Our target is a DUF3263 domain-containing protein from Actinomycetes, or possibly one domain of it: MIPADAWSAMEEEERPALTEREQQIIAFETKWWKHAGAKEQAIRDTFDLSSTRYYQLLNGLLDNPAALEHDPVLIGRLRRLRSARARTRRR

Our starting design is a minibinder of 67 residues: SFRDKVKEKFLKYVKEKDRDDAIAFFDEYMRNLAAQGQLPESESDAAIESVADAQLGAFDLYLDYRQ

Modelled complex:
Amino acid sequence: MIPADAWSAMEEEERPALTEREQQIIAFETKWWKHAGAKEQAIRDTFDLSSTRYYQLLNGLLDNPAALEHDPVLIGRLRRLRSARARTRRR
Amino acid sequence: SFRDKVKEKFLKYVKEKDRDDAIAFFDEYMRNLAAQGQLPESESDAAIESVADAQLGAFDLYLDYRQ
Repeated sequence: MIPADAWSAMEEEERPALTEREQQIIAFETKWWKHAGAKEQAIRDTFDLSSTRYYQLLNGLLDNPAALEHDPVLIGRLRRLRSARARTRRR
Repeated sequence: SFRDKVKEKFLKYVKEKDRDDAIAFFDEYMRNLAAQGQLPESESDAAIESVADAQLGAFDLYLDYRQ
């Protein structure tokens, strides 16, 4: 008989887990900002990242199944936004 | 060069009004990849397309939040 905690540990070892920073990025994306400059400053203050690096990380995070499991509504919305813009550009 | 080929493919799908932002974004993105050891080992056409597609995805998210 396999204990429940053994199953949980096995799944964690087999799946890519979200880092603490990745979880913080997802939470950060639930916020709204008065203007783009405010968001860019908050990214620098919160993560010590440039805007370019932040969106590089966010873009990769959207493809991580663990992110979708963590926040399906937010990640689903951002994936749809990215896909819609990619489709428009490829016309 | 590989960098030039990626830049060309990336900018092909960027609107003219966003070109200056895209060039600055591209330059830093490539520096980030190099600094993190994330540049592909192969300079194949598939590698060029893969890097350019990832940059376009990141740039789309970047532009969306600059409104």

The site on the target is almost entirely helical. In the middle, the target's Thr52, Tyr55, Gln56 and Asn59 face the binder's second and third helices, and its Leu58 and Leu62 offer a nonpolar patch. Around them lie charged target residues, including Lys39, Glu40, Arg53, Arg85 and Arg89.

Every structure here is computed, and every verdict on binding comes from a prediction about the interface, with nothing measured. In each round, a script makes one change to the running best, which at first is the starting design.

## Round 1: E28M

We begin in the binder's second helix, where Glu28 hydrogen-bonds to the target's Ser50 and rests against Thr52. Think of E28M as a neutral change for predicted binding.

Methionine keeps the contact with Thr52 but gives up the hydrogen bond. Elsewhere, the binder's Tyr13 reaches the target's Arg90, and the binder's Asn32 loses its hydrogen bond to the target's Gln56. Either these shifts cancel or none matters much. We keep the starting design.

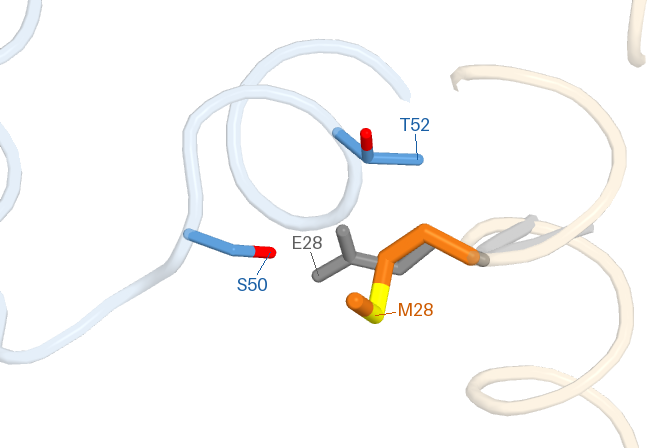
E28M beside the target's Ser50 and Thr52, with the old side chain in gray, the new one in orange and target residues in blue. These views use one predicted model apiece and draw its polar contacts as dashes; only those that persist from model to model count as bonds in the text.

## Round 2: Y65F

In the binder's third helix, Tyr65 hydrogen-bonds to the target's Glu29 and lies against Lys39 and Tyr55. For Y65F, which removes just the hydroxyl, predicted binding to the target is steady.

The ring still touches Lys39 and now meets the target's Trp33, His35 and Ala36. That packing may make up for the lost hydrogen bond, but the change is not carried forward.

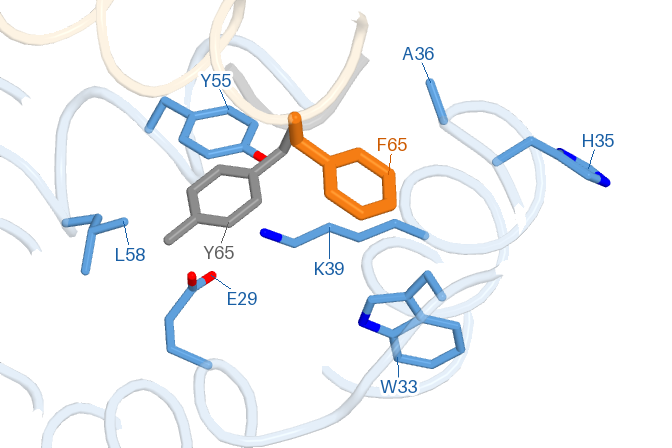
Y65F among the target's Glu29, Trp33, His35, Ala36, Lys39 and Tyr55.

## Round 3: Y13Q

The binder is altered by Y13Q in its first helix, where tyrosine leans on the target's Arg89. Its modelled grip on the target is thereby tightened, and this becomes the running best.

Glutamine only grazes the target's Arg89 and Arg90, and the hydrogen bond from the binder's Asn32 to the target's Gln56 disappears. The contacts do not explain this gain.

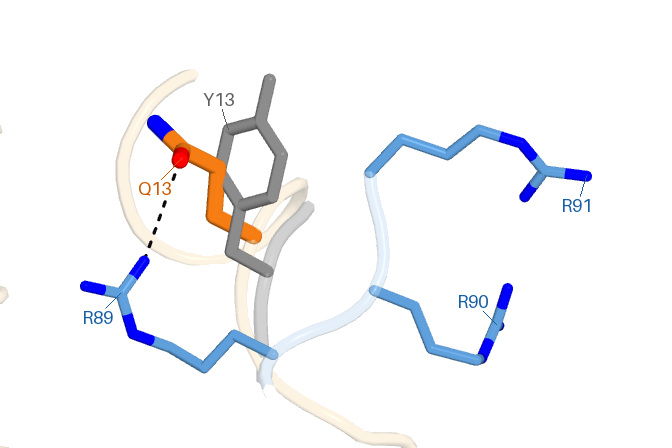
Y13Q near the target's Arg89, Arg90 and Arg91.

## Round 4: Q38E

Gln38 sits in a binder loop, just brushing the target's Arg53 and Gln56. In terms of binding the target, Q38E is predicted to make the binder superior to the running best, so we adopt it.

Glutamate forms a salt bridge with Arg53 and a hydrogen bond to Gln56. It is about the size of glutamine, so the likely cause is its negative charge, which turns a loose approach to an arginine into a definite pairing.

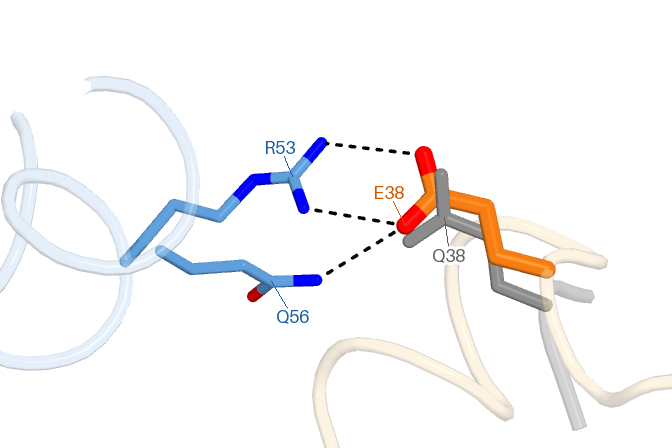
Q38E with the target's Arg53 and Gln56.

## Round 5: A58L

Now we move to the binder's Ala58, in the third helix, which sits against the target's Asn59. A58L is strongly unfavorable for predicted binding, and alanine stays.

The variant cannot be placed on the target with confidence, so we have no new contacts to trust. A reasonable inference is that the two proteins come too close here to admit a branched leucine.

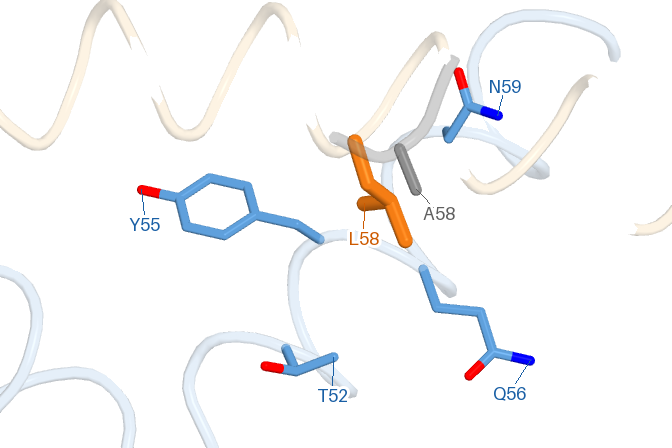
A58L with the target's Thr52, Tyr55, Gln56 and Asn59.

## Round 6: A58Q

A58Q replaces the same alanine, beside the target's Asn59, with a flexible, polar side chain. Think of it as a large downgrade to predicted binding.

Again, no reliable bound arrangement emerges, and we drop the change. Glutamine could in principle hydrogen-bond to asparagine, but it probably lacks the room.

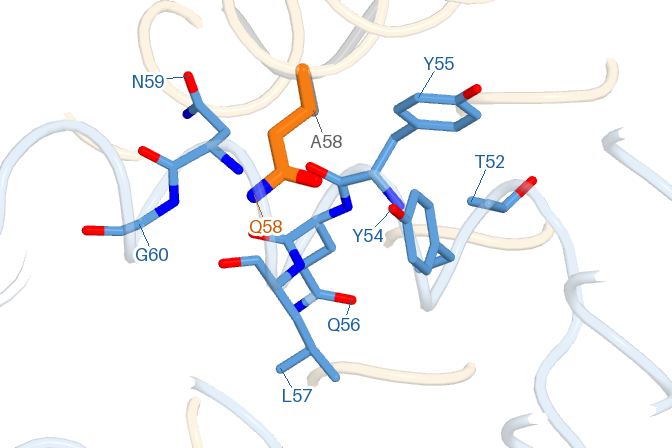
A58Q, laid onto the earlier design's pose, near the target's Tyr55, Gln56, Asn59 and Gly60.

## Round 7: D64N

Asp64, in the binder's third helix, touches the target's Leu81 and Arg85 and forms a salt bridge with that arginine. For D64N, computed binding holds about level, and the running best stands.

Asparagine touches both residues too, with a hydrogen bond to Arg85 in place of the salt bridge. This suggests that the negative charge here is dispensable.

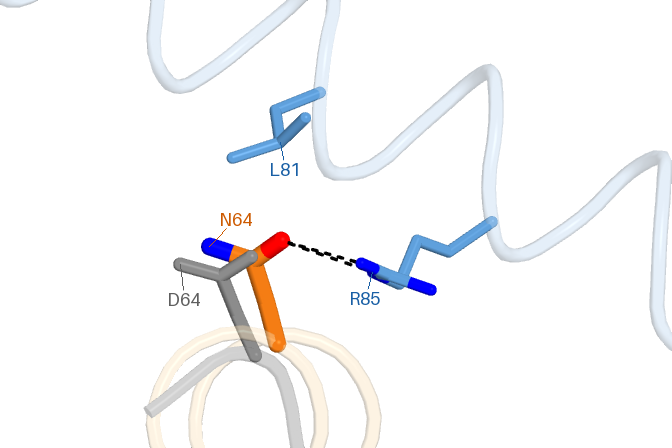
D64N beside the target's Leu81 and Arg85.

## Round 8: E38M

The binder is altered by E38M, replacing the loop glutamate that pairs with the target's Arg53 and hydrogen-bonds to Gln56. Its predicted grip loosens, so we keep glutamate.

Methionine finds no lasting contact with the target. The binder's Gln36 picks up a hydrogen bond to Arg53, apparently too little to compensate, and its Asp64 loses packing against the target's Arg85. With glutamine and methionine both behind glutamate, charge looks like the useful property at this position.

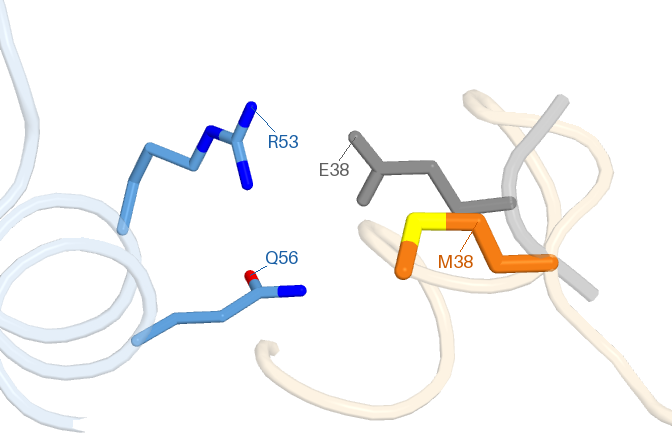
E38M with the target's Arg53 and Gln56.

## Round 9: A58E

Suppose we put a glutamate at binder position 58, where alanine touches the target's Asn59. A58E is predicted to be highly unfavorable for binding, and it is set aside.

The binder's placement becomes uncertain. Since uncharged leucine and glutamine fare similarly, size is a simpler explanation than charge.

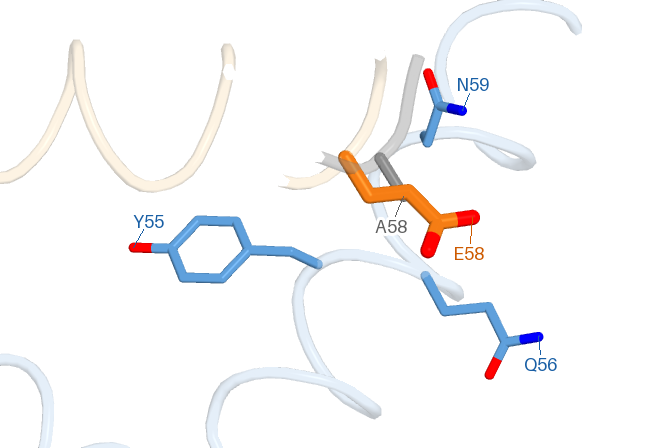
A58E near the target's Tyr55, Gln56 and Asn59.

## Round 10: A58N

Asparagine is one carbon shorter than glutamine, and A58N puts it where the binder's alanine meets the target's Asn59. Think of this change as a steep downgrade to modelled binding.

There is no dependable complex to inspect, but even this shorter amide seems to be more than the space allows. Alanine remains.

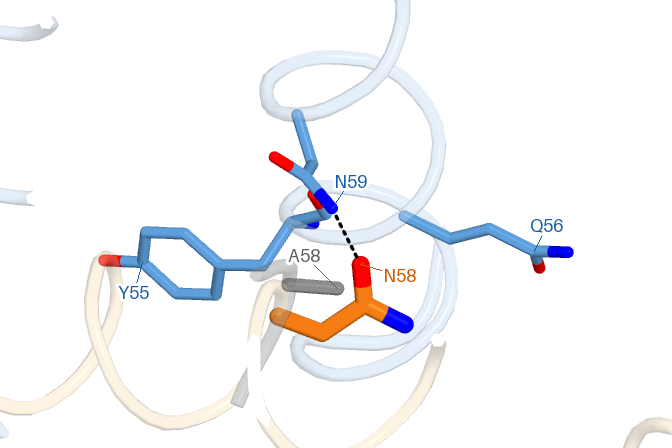
A58N near the target's Tyr55, Gln56 and Asn59.

## Round 11: Y29L

Back in the binder's second helix, Tyr29 lies across the target's Thr52 and Gln56. For Y29L, predicted binding is lower, and we retain tyrosine.

Leucine touches the same residues, and the losses appear elsewhere. The binder's Gln36 leaves the target's Arg53, its Glu38 loses the hydrogen bond to Gln56, and its Tyr62 leaves the target's Ser51. The larger aromatic side chain may help hold the surrounding interface in position.

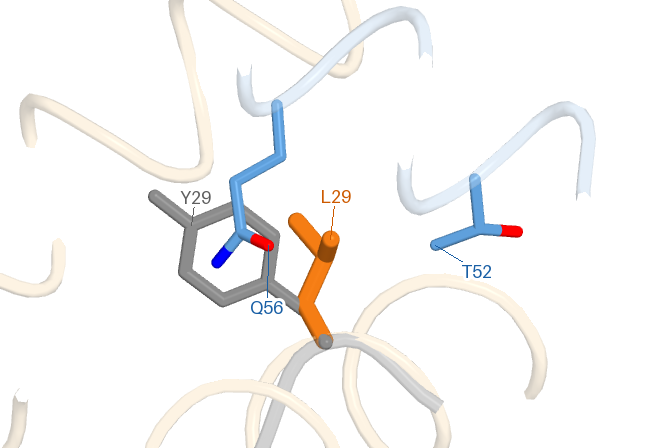
Y29L against the target's Thr52 and Gln56.

## Round 12: A58Y

The binder is altered by A58Y, trading the methyl group that touches the target's Asn59 for an aromatic side chain. Its expected grip is greatly loosened, and the running best is unchanged.

The prediction settles on no convincing complex. A ring offers plenty of packing surface, but presumably cannot fit where smaller side chains already seem crowded.

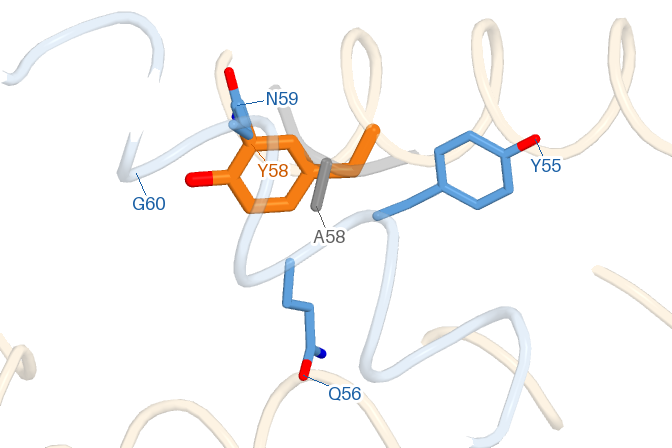
A58Y with the target's Tyr55, Gln56, Asn59 and Gly60.

## Round 13: Y65D

In the running best, the binder's Tyr65 touches the target's Ala36, Lys39, Glu40 and Tyr55, and its hydrogen bond now goes to Glu40. In terms of binding the target, Y65D is expected to make the binder superior to the running best. We carry it forward.

Aspartate stays against Lys39 and Tyr55, making a salt bridge with the lysine and a hydrogen bond with the tyrosine. There are apparent costs. It sits near the like charge of the target's Glu29, the binder's Tyr62 leaves the target's Ser51, and the binder's Asp64 loses both its packing and its salt bridge with the target's Arg85. The new polar pairings probably outweigh all this, and they are something the phenylalanine of round 2 cannot offer.

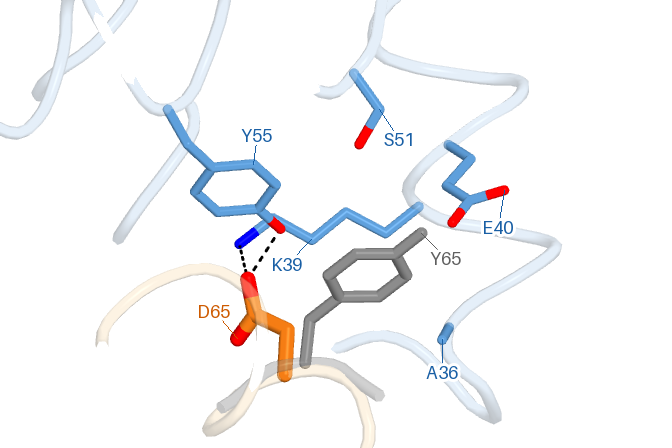
Y65D among the target's Ala36, Lys39, Glu40, Ser51 and Tyr55.

## Round 14: Q67D

At the binder's C-terminus, Gln67 makes only glancing contact with the target's Arg85. In predicted binding, Q67D leaves the binder on par with the running best, so glutamine stays.

Aspartate hardly engages Arg85 either, although the binder's Leu61 gains a contact with the target's Arg82. An opposite charge nearby does not guarantee a salt bridge, perhaps especially at a mobile chain end.

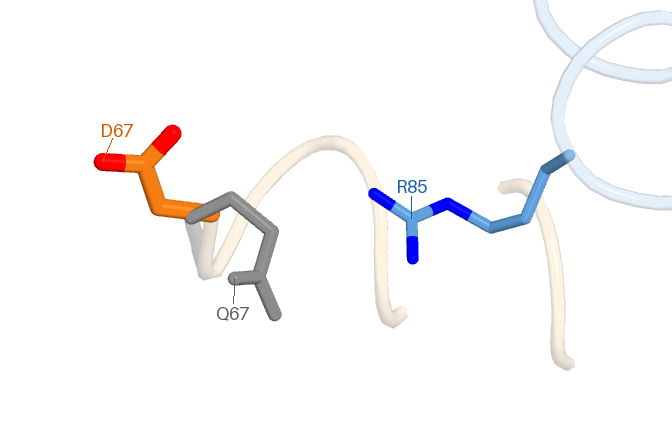
Q67D near the target's Arg85.

## Round 15: A58S

The binder's Ala58 now nestles against the target's Tyr55 as well as Asn59, and A58S adds a hydroxyl to it. The change is neutral for predicted binding, and we keep alanine.

Serine lightly brushes the target's Tyr55, Gln56 and Asn59. It is the smallest replacement tried here and the only one tolerated, which supports a limit on size more than on polarity.

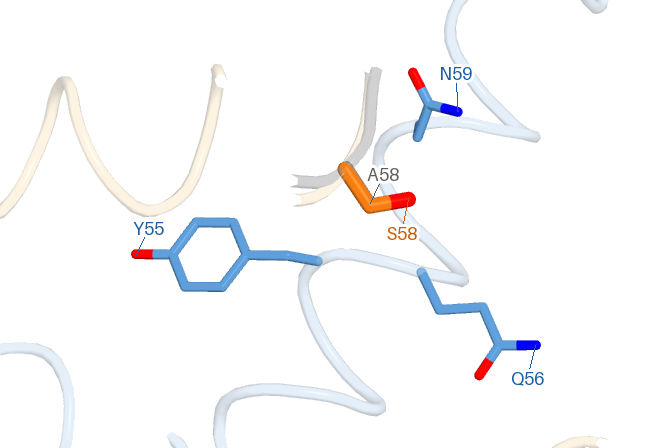
A58S with the target's Tyr55, Gln56 and Asn59.

## Round 16: Y62H

One turn along the third helix, the binder's Tyr62 rests on the target's Tyr55. For Y62H, modelled binding is lower, and the change is discarded.

Histidine still touches Tyr55. Meanwhile, the binder's Asp60 gains a backbone hydrogen bond with the target's Arg85, and its Asp65 is no longer close to the target's Glu29. Both shifts sound helpful, so the contacts leave the loss unexplained. Possibly the smaller, more polar ring packs less well.

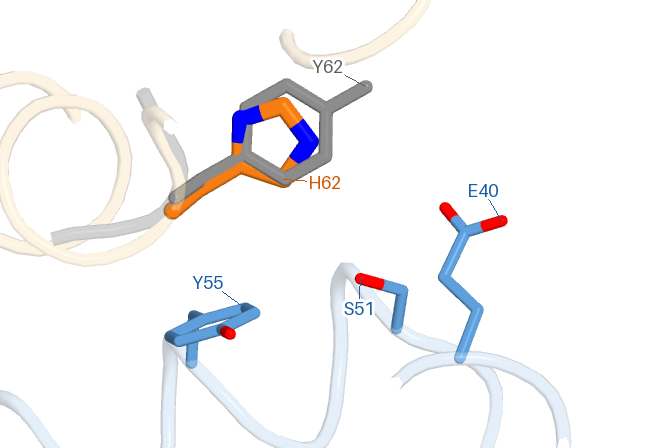
Y62H with the target's Glu40, Ser51 and Tyr55.

## Round 17: D64A

The binder is altered by D64A, at an aspartate that now rests only on the target's Leu81. Its predicted grip tightens, and we keep the change.

Alanine lies against both Leu81 and the target's Arg85. That arginine also gains a backbone hydrogen bond with the binder's Asp60 and a hydrogen bond with the binder's Gln67. A small, nonpolar, helix-favoring residue plausibly suits a leucine neighbor better than an unpaired charge does. Asparagine also removes the charge, with no predicted gain in round 7, but it is still polar, and there it replaces an aspartate whose salt bridge is intact.

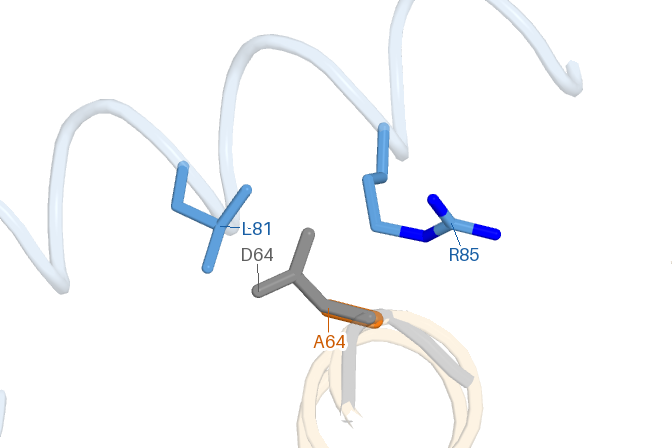
D64A beside the target's Leu81 and Arg85.

## The resulting design

The best design overall carries Y13Q, Q38E, D64A and Y65D. It is predicted to bind far better than the start, and its interface is modelled with confidence.

Here is its sequence: SFRDKVKEKFLKQVKEKDRDDAIAFFDEYMRNLAAQGELPESESDAAIESVADAQLGAFDLYLADRQ

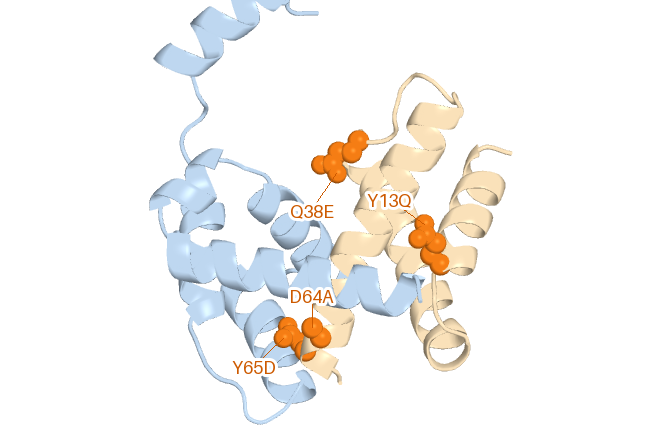
The whole final complex, with the target in pale blue, the binder in pale orange and the side chains that differ from the start as orange spheres.

So what does this target want from a binder? The predictions favor acidic side chains where they can form salt bridges: binder Glu38 with the target's Arg53, and binder Asp65 with the target's Lys39. Negative charge is not favored everywhere, since aspartate adds nothing evident at binder position 67, and alanine is preferred at 64 once Asp65 is present. Glutamine is favored over tyrosine at 13, for reasons that remain unclear.

In the middle of the interface, the predictions favor tyrosine over leucine at binder position 29, against the target's Thr52 and Gln56, and over histidine at 62, against the target's Tyr55. The binder's Leu61 covers the nonpolar patch, while its Asp60 and Arg66 pair with the target's Arg89 and Glu40 respectively, though no round tests those positions. Above all, the predictions favor a very small residue at binder position 58, facing the target's Asn59: use alanine or serine there, and avoid bulk, whether nonpolar, polar or charged.